# Editing a minibinder against structural protein P5

The target was structural protein P5.

Target sequence: MSTTETRGVRNRNPGNIDYNPANKWQGQLPHNPALEKRFARFDTPENGIRALGKVLLTYQRKHGLRTVKAIISRWAPAVENDTAAYVRAVEANTGTRPGAEIDLAQAAVMAGFVKAIIHHENAGYEYPAAVLAEGVRRALL

Starting binder: QKELRRYILRVEWIDPDGEPDAKQYYLDANDVEAIIRFAMRVKRYYKNQGYFIYKMIVKEDLR

Co-folded model of the target and the binder:
């Protein structure tokens, strides 16, 4: 069965982070509206994964969000989501008890969190394990 | 009412640049009506943004 290449995979931006001229992400390509009008584009998927991880770290470090529910509610407001189901999926991927506080600075926790978001945003797309691990490593630096 | 079961709703659409795109949603539901209501909410969300969903697939998430 053929799979659809998603917008996030094409852009090497699996979190679909909006282009913002005030931001300059590591590995961000110049904005090119002929190719992509809304989202940032990255030179490698590792740098796109890094950017996603950095956004999540900001939620925790700057905004004090310490549970999967709090972080997902900020990341993906409920308009089109079953937020509880999304939260449970992320808790499963991080090995986190329902409602427990988490530390995204732990690589395994960040990897599980990012992987669940990538699945959600990109219809179950799976990067090679080394690509995911390297993006997470860069996010945690 | 049955116990909640976990589902994945896969949606596929054409984006504004004419390229196919897709997403998956997590859903907990205990009957078919709840699944249909959620799918219709997602379809409406994309329609309101001017996108056309051409495929929707629901699968139980047994993982």
């Amino acid at each position: 069965m053929s799979t659809t290449e998603t917008r996030g995979v094409r852009n090497r931006n699996p979190g679909n982070i909006d282009y913002n001229p005030a931001n300059k992400w590591q590995g961000q390509l110049p904005h090119n509206p002929a190719l992509e009008k809304r989202f940032a584009r990255f030179d490698t998927p590792e740098n796109g994964i890094r950017a996603l991880g950095k956004v999540l770290l900001t939620y925790q470090r700057k905004h004090g969000l310490r549970t999967v529910k709090a972080i997902i509610s900020r990341w993906a407001p409920a308009v089109e989501n079953d937020t509880a189901a999304y939260v449970r999926a992320v808790e499963a991927n991080t090995g986190t008890r329902p409602g427990a506080e988490i530390d995204l600075a732990q690589a395994a926790v960040m990897a599980g969190f990012v992987k669940a978001i990538i699945h959600h945003e990109n219809a179950g797309y799976e990067y090679p394990a080394a690509v995911l691990a390297e993006g997470v490593r860069r996010a945690l630096l | 009412q049955k116990e909640l079961r976990r589902y994945i709703l896969r949606v596929e659409w054409i984006d504004p640049d004419g390229e196919p795109d897709a997403k998956q949603y997590y859903l907990d539901a205990n009957d078919v009506e709840a699944i249909i209501r959620f799918a219709m909410r997602v379809k409406r969300y994309y329609k309101n943004q001017g996108y056309f969903i051409y495929k929707m697939i629901v699968k139980e998430d047994l993982r």

All structures and changes in binding described here came from computation, not from experiment.

## 1. Binder positions 10 and 28

The first candidate had tyrosine in place of Arg10 and arginine in place of Asp28. On the binder's first strand, Arg10 had hydrogen-bonded to the backbone of target Ala123. On its second, Asp28 had formed a salt bridge with target Arg88 and a backbone hydrogen bond to target Asp82.

Predicted affinity fell, and the starting design remained the baseline. No reliable placement emerged, although repulsion between the new arginine and target Arg88 may have contributed.

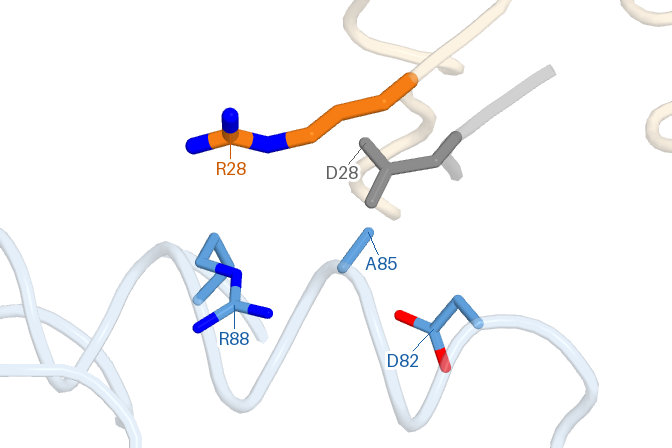
Arginine (orange) in place of binder Asp28 (gray), with target Asp82, Ala85 and Arg88 (blue). Only one of the repeated predictions is pictured each time, with dashes for its possible hydrogen bonds; some don't hold up in repeat predictions, and the text doesn't count them.

## 2. Binder positions 23, 25 and 45

This candidate carried leucine in place of Lys23, histidine in place of Tyr25 and glutamate in place of the helix residue Tyr45. Lys23 had formed salt bridges with target Glu80 and Glu121, and both tyrosines had rested against Glu80.

It scored below the baseline, and its binding position was uncertain. Removing a positive charge and adding a negative one probably suited this acidic patch poorly.

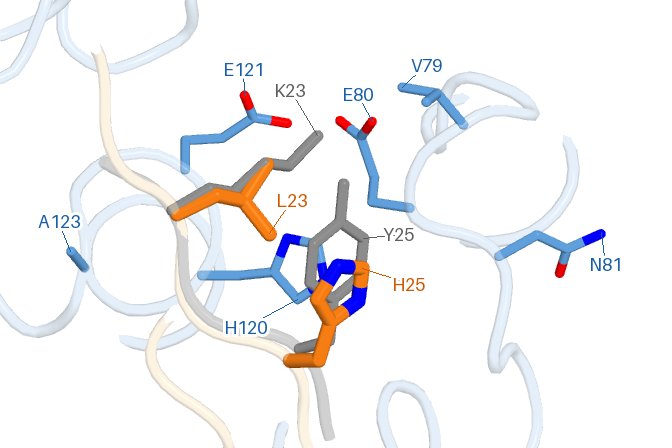
Leucine in place of binder Lys23 and histidine in place of Tyr25, near target Glu80, Asn81, His120 and Glu121.

## 3. Binder positions 10, 23 and 42

The edits were tryptophan in place of Arg10, isoleucine in place of Lys23 and glutamate in place of Val42. Arg10 had bonded to target Ala123, Lys23 had paired with the target glutamates, and Val42, in the helix, had grazed target Glu80.

A large predicted loss followed, without a dependable model of the complex. The charge facing Glu80 had again become more negative, but no individual edit could be blamed.

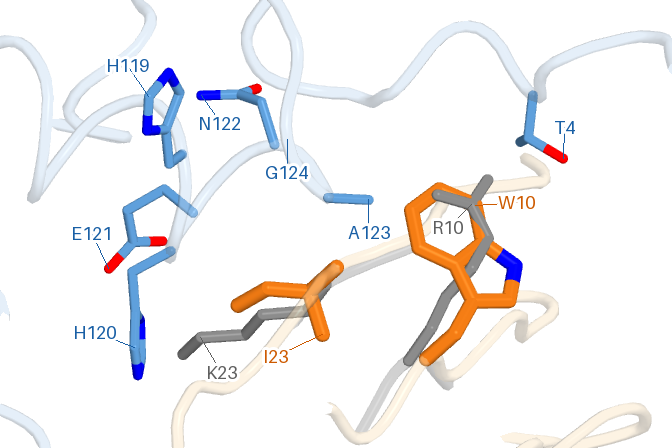
Isoleucine in place of binder Lys23 and tryptophan in place of Arg10, overlaid on the earlier pose near target His120, Glu121 and Ala123.

## 4. Binder position 6

The sole edit was asparagine in place of Arg6, a first-strand residue that had brushed target Arg88, Ala89 and Ala92.

Predicted affinity rose, and this candidate became the baseline. Asn6 only skimmed Arg88, while binder Tyr26 gained a hydrogen bond to the backbone of target Ala116. Removing a positive charge near Arg88 may have let the binder settle more favorably.

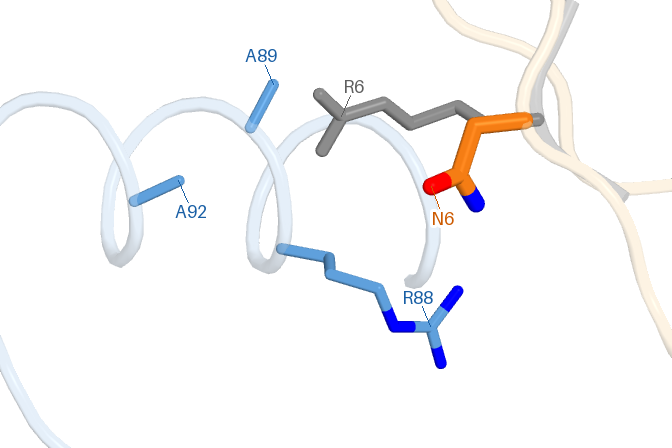
Asparagine in place of binder Arg6, with target Arg88, Ala89 and Ala92.

## 5. Binder positions 17, 23 and 26

This candidate combined leucine in place of Asp17, histidine in place of Lys23 and valine in place of Tyr26. Asp17, in a loop, had paired with target Lys37, and Lys23 with target Glu80 and Glu121. Tyr26 had lain against the target's helical residues Ala85, Tyr86, Ala89 and His120.

The combination was predicted to be very harmful and could not be placed reliably. Losing charge pairs and an aromatic ring together offered several possible causes.

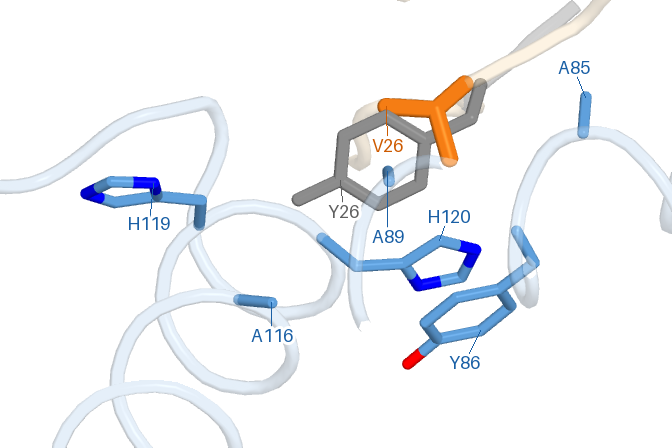
Valine in place of binder Tyr26, overlaid on the earlier pose near target Ala85, Tyr86, Ala89 and His120.

## 6. Binder positions 15 and 45

Here the binder had tyrosine in place of Asp15 and phenylalanine in place of Tyr45. Asp15, on the first strand, had formed a salt bridge with target Arg10, and Tyr45 had touched target Val79 and Glu80.

The candidate scored below the baseline. Tyr15 met target Arg7 and Phe39, Phe45 lay against target Pro77 and Val79, and binder Tyr26 lost its bond to target Ala116. New salt bridges from binder Asp17 and Glu19 apparently did not compensate.

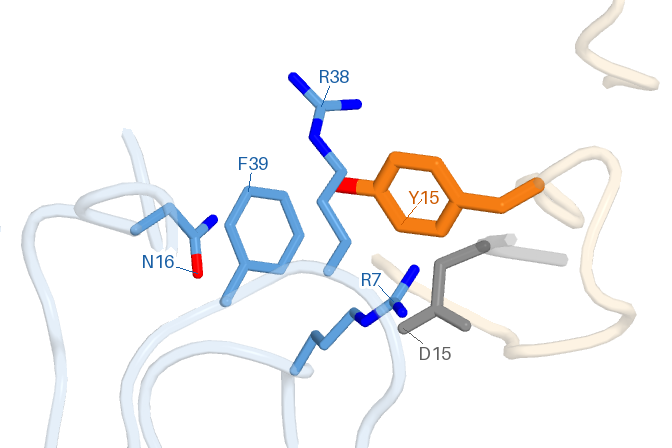
Tyrosine in place of binder Asp15, with the old binder overlaid on the new pose near target Arg7 and Phe39.

## 7. Binder position 26

Isoleucine in place of Tyr26 was tested alone. The tyrosine had contacted target Ala85, Tyr86, Ala89 and His120 and hydrogen-bonded to the backbone of Ala116.

Predicted affinity fell steeply, and no trustworthy pose remained. Hydrophobicity was evidently insufficient: a short, branched side chain probably could not cover the surface that the ring had.

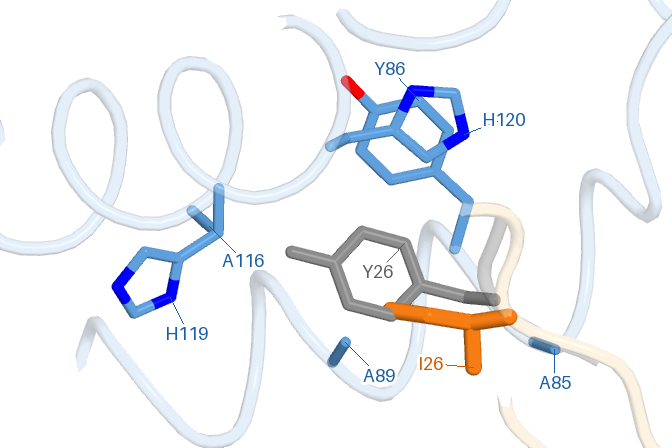
Isoleucine in place of binder Tyr26, with target Ala85, Tyr86, Ala89, Ala116 and His120.

## 8. Binder positions 25 and 45

The edits were phenylalanine in place of Tyr25, which had touched target Glu80, Asn81 and His120, and isoleucine in place of Tyr45, which had touched target Val79 and Glu80.

The result was a predicted loss. Phe25 lay against target Asp82 instead, and Ile45 scarcely reached Val79. Hydrogen bonds from binder Tyr26 and Arg41 also disappeared. Purely nonpolar side chains seemed poor partners for this largely polar loop.

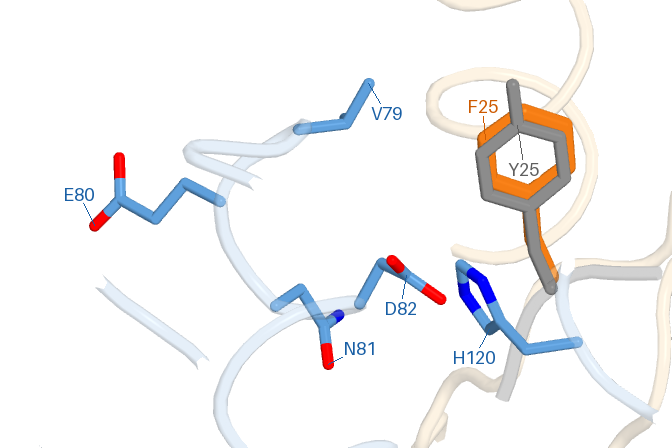
Phenylalanine in place of binder Tyr25, with target Glu80, Asn81, Asp82 and His120.

## 9. Binder position 23

This candidate isolated isoleucine in place of Lys23, the salt-bridge partner of target Glu80 and Glu121.

It scored far below the baseline, with its position on the target unresolved. Isoleucine could not pair with either carboxylate, suggesting that the lysine's charge mattered. This edit alone might have accounted for the third candidate's result.

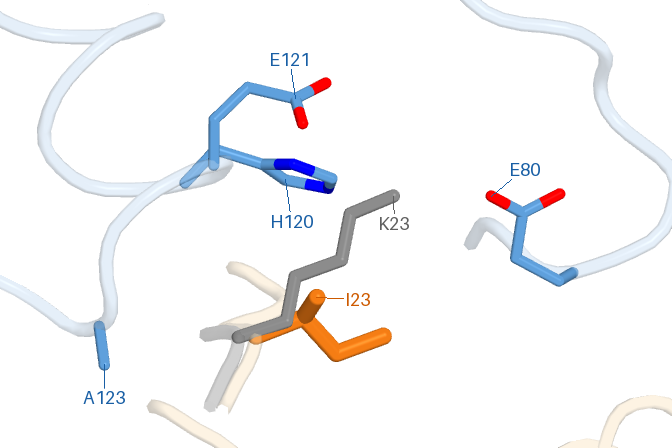
Isoleucine in place of binder Lys23, overlaid on the earlier pose near target Glu80, His120 and Glu121.

## 10. Binder position 26

The next edit put tryptophan in place of Tyr26, whose ring had lain among target Ala85, Tyr86, Ala89 and His120 and whose hydroxyl could bond to Ala116.

Predicted affinity was essentially unchanged, and the baseline kept its tyrosine. Trp26 lacked the hydrogen bond but touched all those residues and His119, while binder Tyr25 and Tyr45 gained hydrogen bonds to target Glu80. A broad aromatic face appeared to matter more than the hydroxyl.

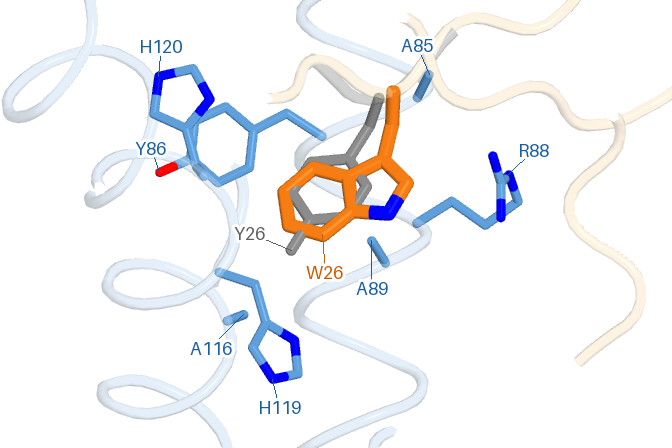
Tryptophan in place of binder Tyr26, with target Ala85, Tyr86, Ala89, Ala116, His119 and His120.

## 11. Binder positions 22 and 24

The second strand received arginine in place of Ala22 and threonine in place of Gln24. Ala22 had lightly touched target Thr6 and Glu121 through Ala123. Gln24 had contacted target His119 and Ala123, hydrogen-bonding to the backbones of His120 and Gly124.

Predicted affinity dropped sharply. The binder adopted a different pose, with Arg22 bonded to the backbone of target Val79 and Thr24 grazing Glu80. Either crowding at position 22 or shorter reach at 24 could have displaced it.

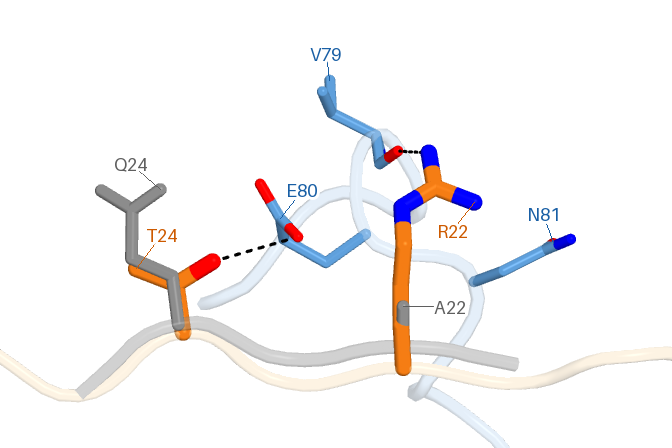
Arginine in place of binder Ala22 and threonine in place of Gln24, with the old binder overlaid on the new pose near target Val79, Glu80 and Asn81.

## 12. Binder positions 17 and 22

This candidate had lysine in place of Asp17, the partner of target Lys37, and asparagine in place of Ala22, which had sat near target Thr6, Asn122 and Ala123.

The pair was predicted to be strongly harmful, and the pose was uncertain. Lys17 may have repelled Lys37, or the larger Asn22 may have fitted poorly.

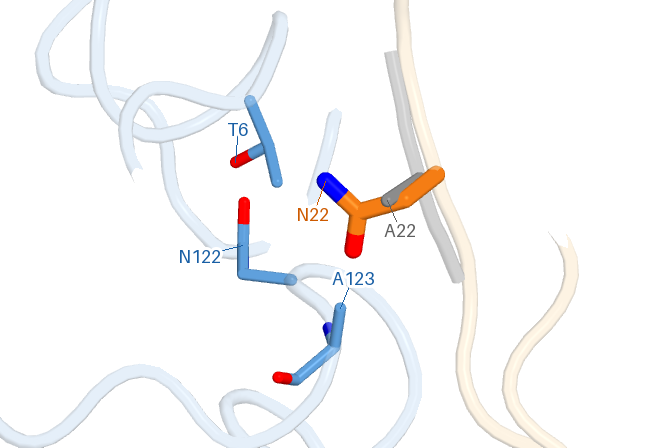
Asparagine in place of binder Ala22, overlaid on the earlier pose near target Thr6, Asn122 and Ala123.

## 13. Binder positions 20, 24 and 46

The edits were arginine in place of Pro20, tyrosine in place of Gln24 and phenylalanine in place of Tyr46. Pro20 had brushed target Glu5 and Arg10, Gln24 had lain along target His119, His120 and Ala123, and Tyr46 had made no persistent contact.

The candidate scored above the baseline and replaced it, carrying all three edits forward. Tyr24 retained the backbone pairing with His120 and covered His119 through Gly124 at His119, His120, Ala123 and Gly124. Binder Tyr26 gained a hydrogen bond to His119. Arg20 hardly touched the target and Phe46 stayed clear, making the new ring at 24 a plausible but unisolated cause.

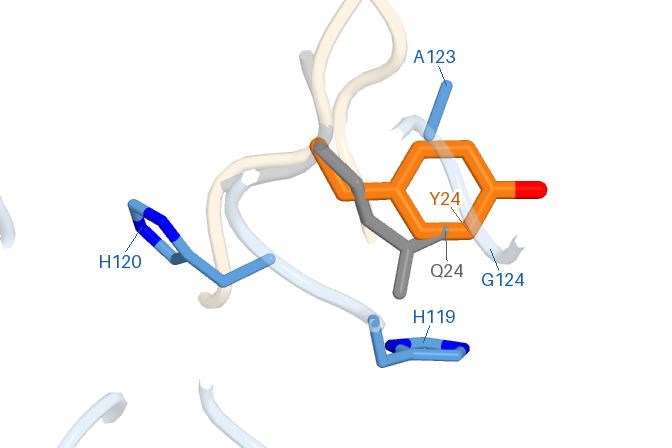
Tyrosine in place of binder Gln24, with target His119, His120, Ala123 and Gly124.

## 14. Binder positions 26 and 45

This candidate paired leucine in place of Tyr26 with methionine in place of Tyr45. Tyr26 had lain between the target helices, bonding to Ala116 and His119, and Tyr45 had touched target Val79 and bonded to Glu80.

Predicted affinity fell. Leu26 touched target Ala85 and His120 and made a backbone bond to Asp82, but missed Tyr86 and Ala89. Met45 kept only Val79. Both replacements probably covered too little surface, and neither preserved the tyrosines' hydrogen bonds.

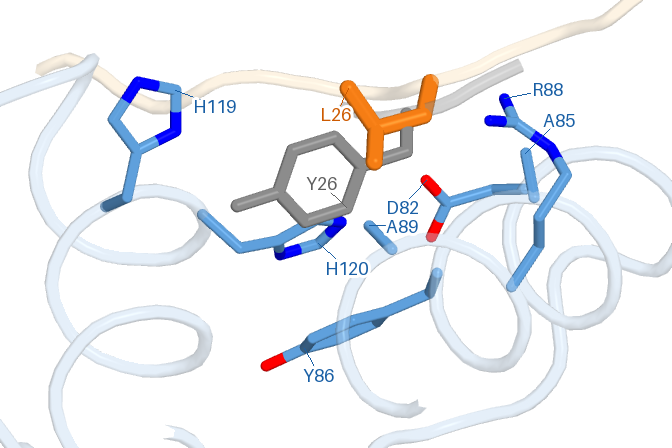
Leucine in place of binder Tyr26, with target Asp82, Ala85, Tyr86, Ala89 and His120.

## 15. Binder positions 25 and 49

The edits were lysine in place of Tyr25, which had touched target Asn81 and hydrogen-bonded to Glu80, and methionine in place of Gln49, a helix residue without lasting target contact.

A predicted gain made this candidate the baseline, with both edits retained. Lys25 formed a salt bridge with Glu80 and hydrogen bonds to its backbone and to Asn81. Binder Lys23 and Asp15 gained salt bridges with target Glu121 and Arg7, respectively. Charge complementarity was the likely reason, although Met49, still away from the target, was not tested separately.

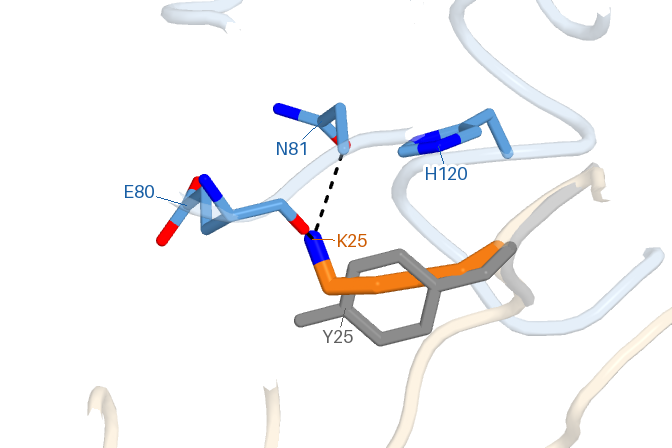
Lysine in place of binder Tyr25, with target Glu80, Asn81 and His120.

## 16. Binder positions 19, 22 and 26

The second strand took alanine in place of Glu19, lysine in place of Ala22 and serine in place of Tyr26. Glu19 had paired with target Arg10, Ala22 had sat near target Asn122, and Tyr26 had bridged the target helices.

The candidate scored far below the baseline and had no well-defined placement. Serine presumably left the aromatic site largely empty, though the lost salt bridge and added bulk at 22 may also have mattered.

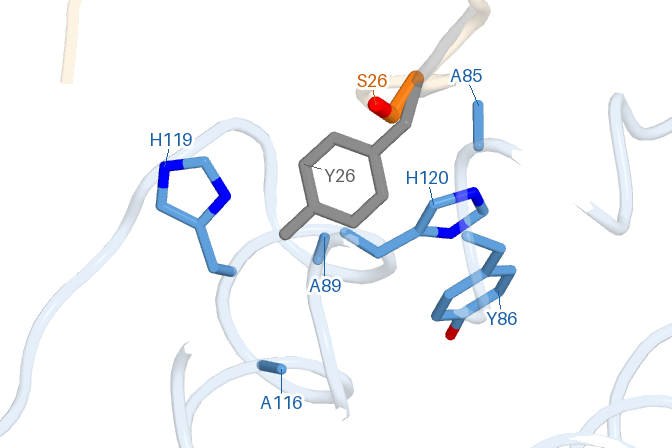
Serine in place of binder Tyr26, overlaid on the earlier pose near target Ala85, Tyr86, Ala89, His119 and His120.

## 17. Binder positions 26 and 60

This candidate had isoleucine in place of Tyr26, which had bonded to target Ala116 and His119, and leucine in place of Glu60, a third-strand residue with no consistent target contact.

The predicted loss was large. Ile26 touched target Ala85, Tyr86 and His120 but lost Ala89 and the hydrogen bonds, while Leu60 remained outside the interface. Together with the seventh candidate, this pointed to the missing ring.

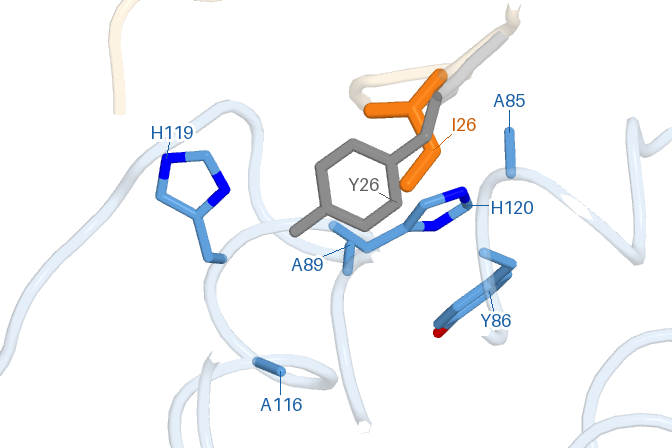
Isoleucine in place of binder Tyr26, with target Ala85, Tyr86, Ala89, Ala116, His119 and His120.

## The resulting design and the target's preferences

The fifteenth candidate was the best overall. It carried Asn6, Arg20, Tyr24, Lys25, Phe46 and Met49, and was predicted to bind far better than the start, with a confidently modelled interface.

Final binder: QKELRNYILRVEWIDPDGERDAKYKYLDANDVEAIIRFAMRVKRYFKNMGYFIYKMIVKEDLR

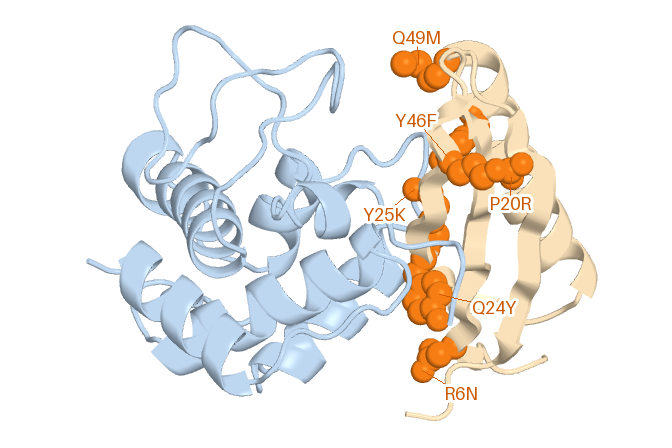
The final complex, with the target pale blue, the binder pale orange and side chains differing from the start as orange spheres.

The predictions favored an interface carried by the binder's second strand. The clearest preferences were a large aromatic residue at 26, between the target helices, and lysine at 23, facing target Glu121. Evidence from combined edits also supported tyrosine at 24 against target His119 and His120, lysine at 25 against target Glu80, and tyrosine at 45 over target Val79 and Glu80. Acidic binder residues at 15, 17, 19 and 28 complemented target Arg7, Lys37, Arg10 and Arg88, respectively, and asparagine was preferred to arginine at 6.

The predictions argued against small or aliphatic side chains at 26 and against removing the charge at 23. More tentatively, they disfavored enlarging Ala22, reversing the charges at 17 or 28, and adding acidic residues near target Glu80.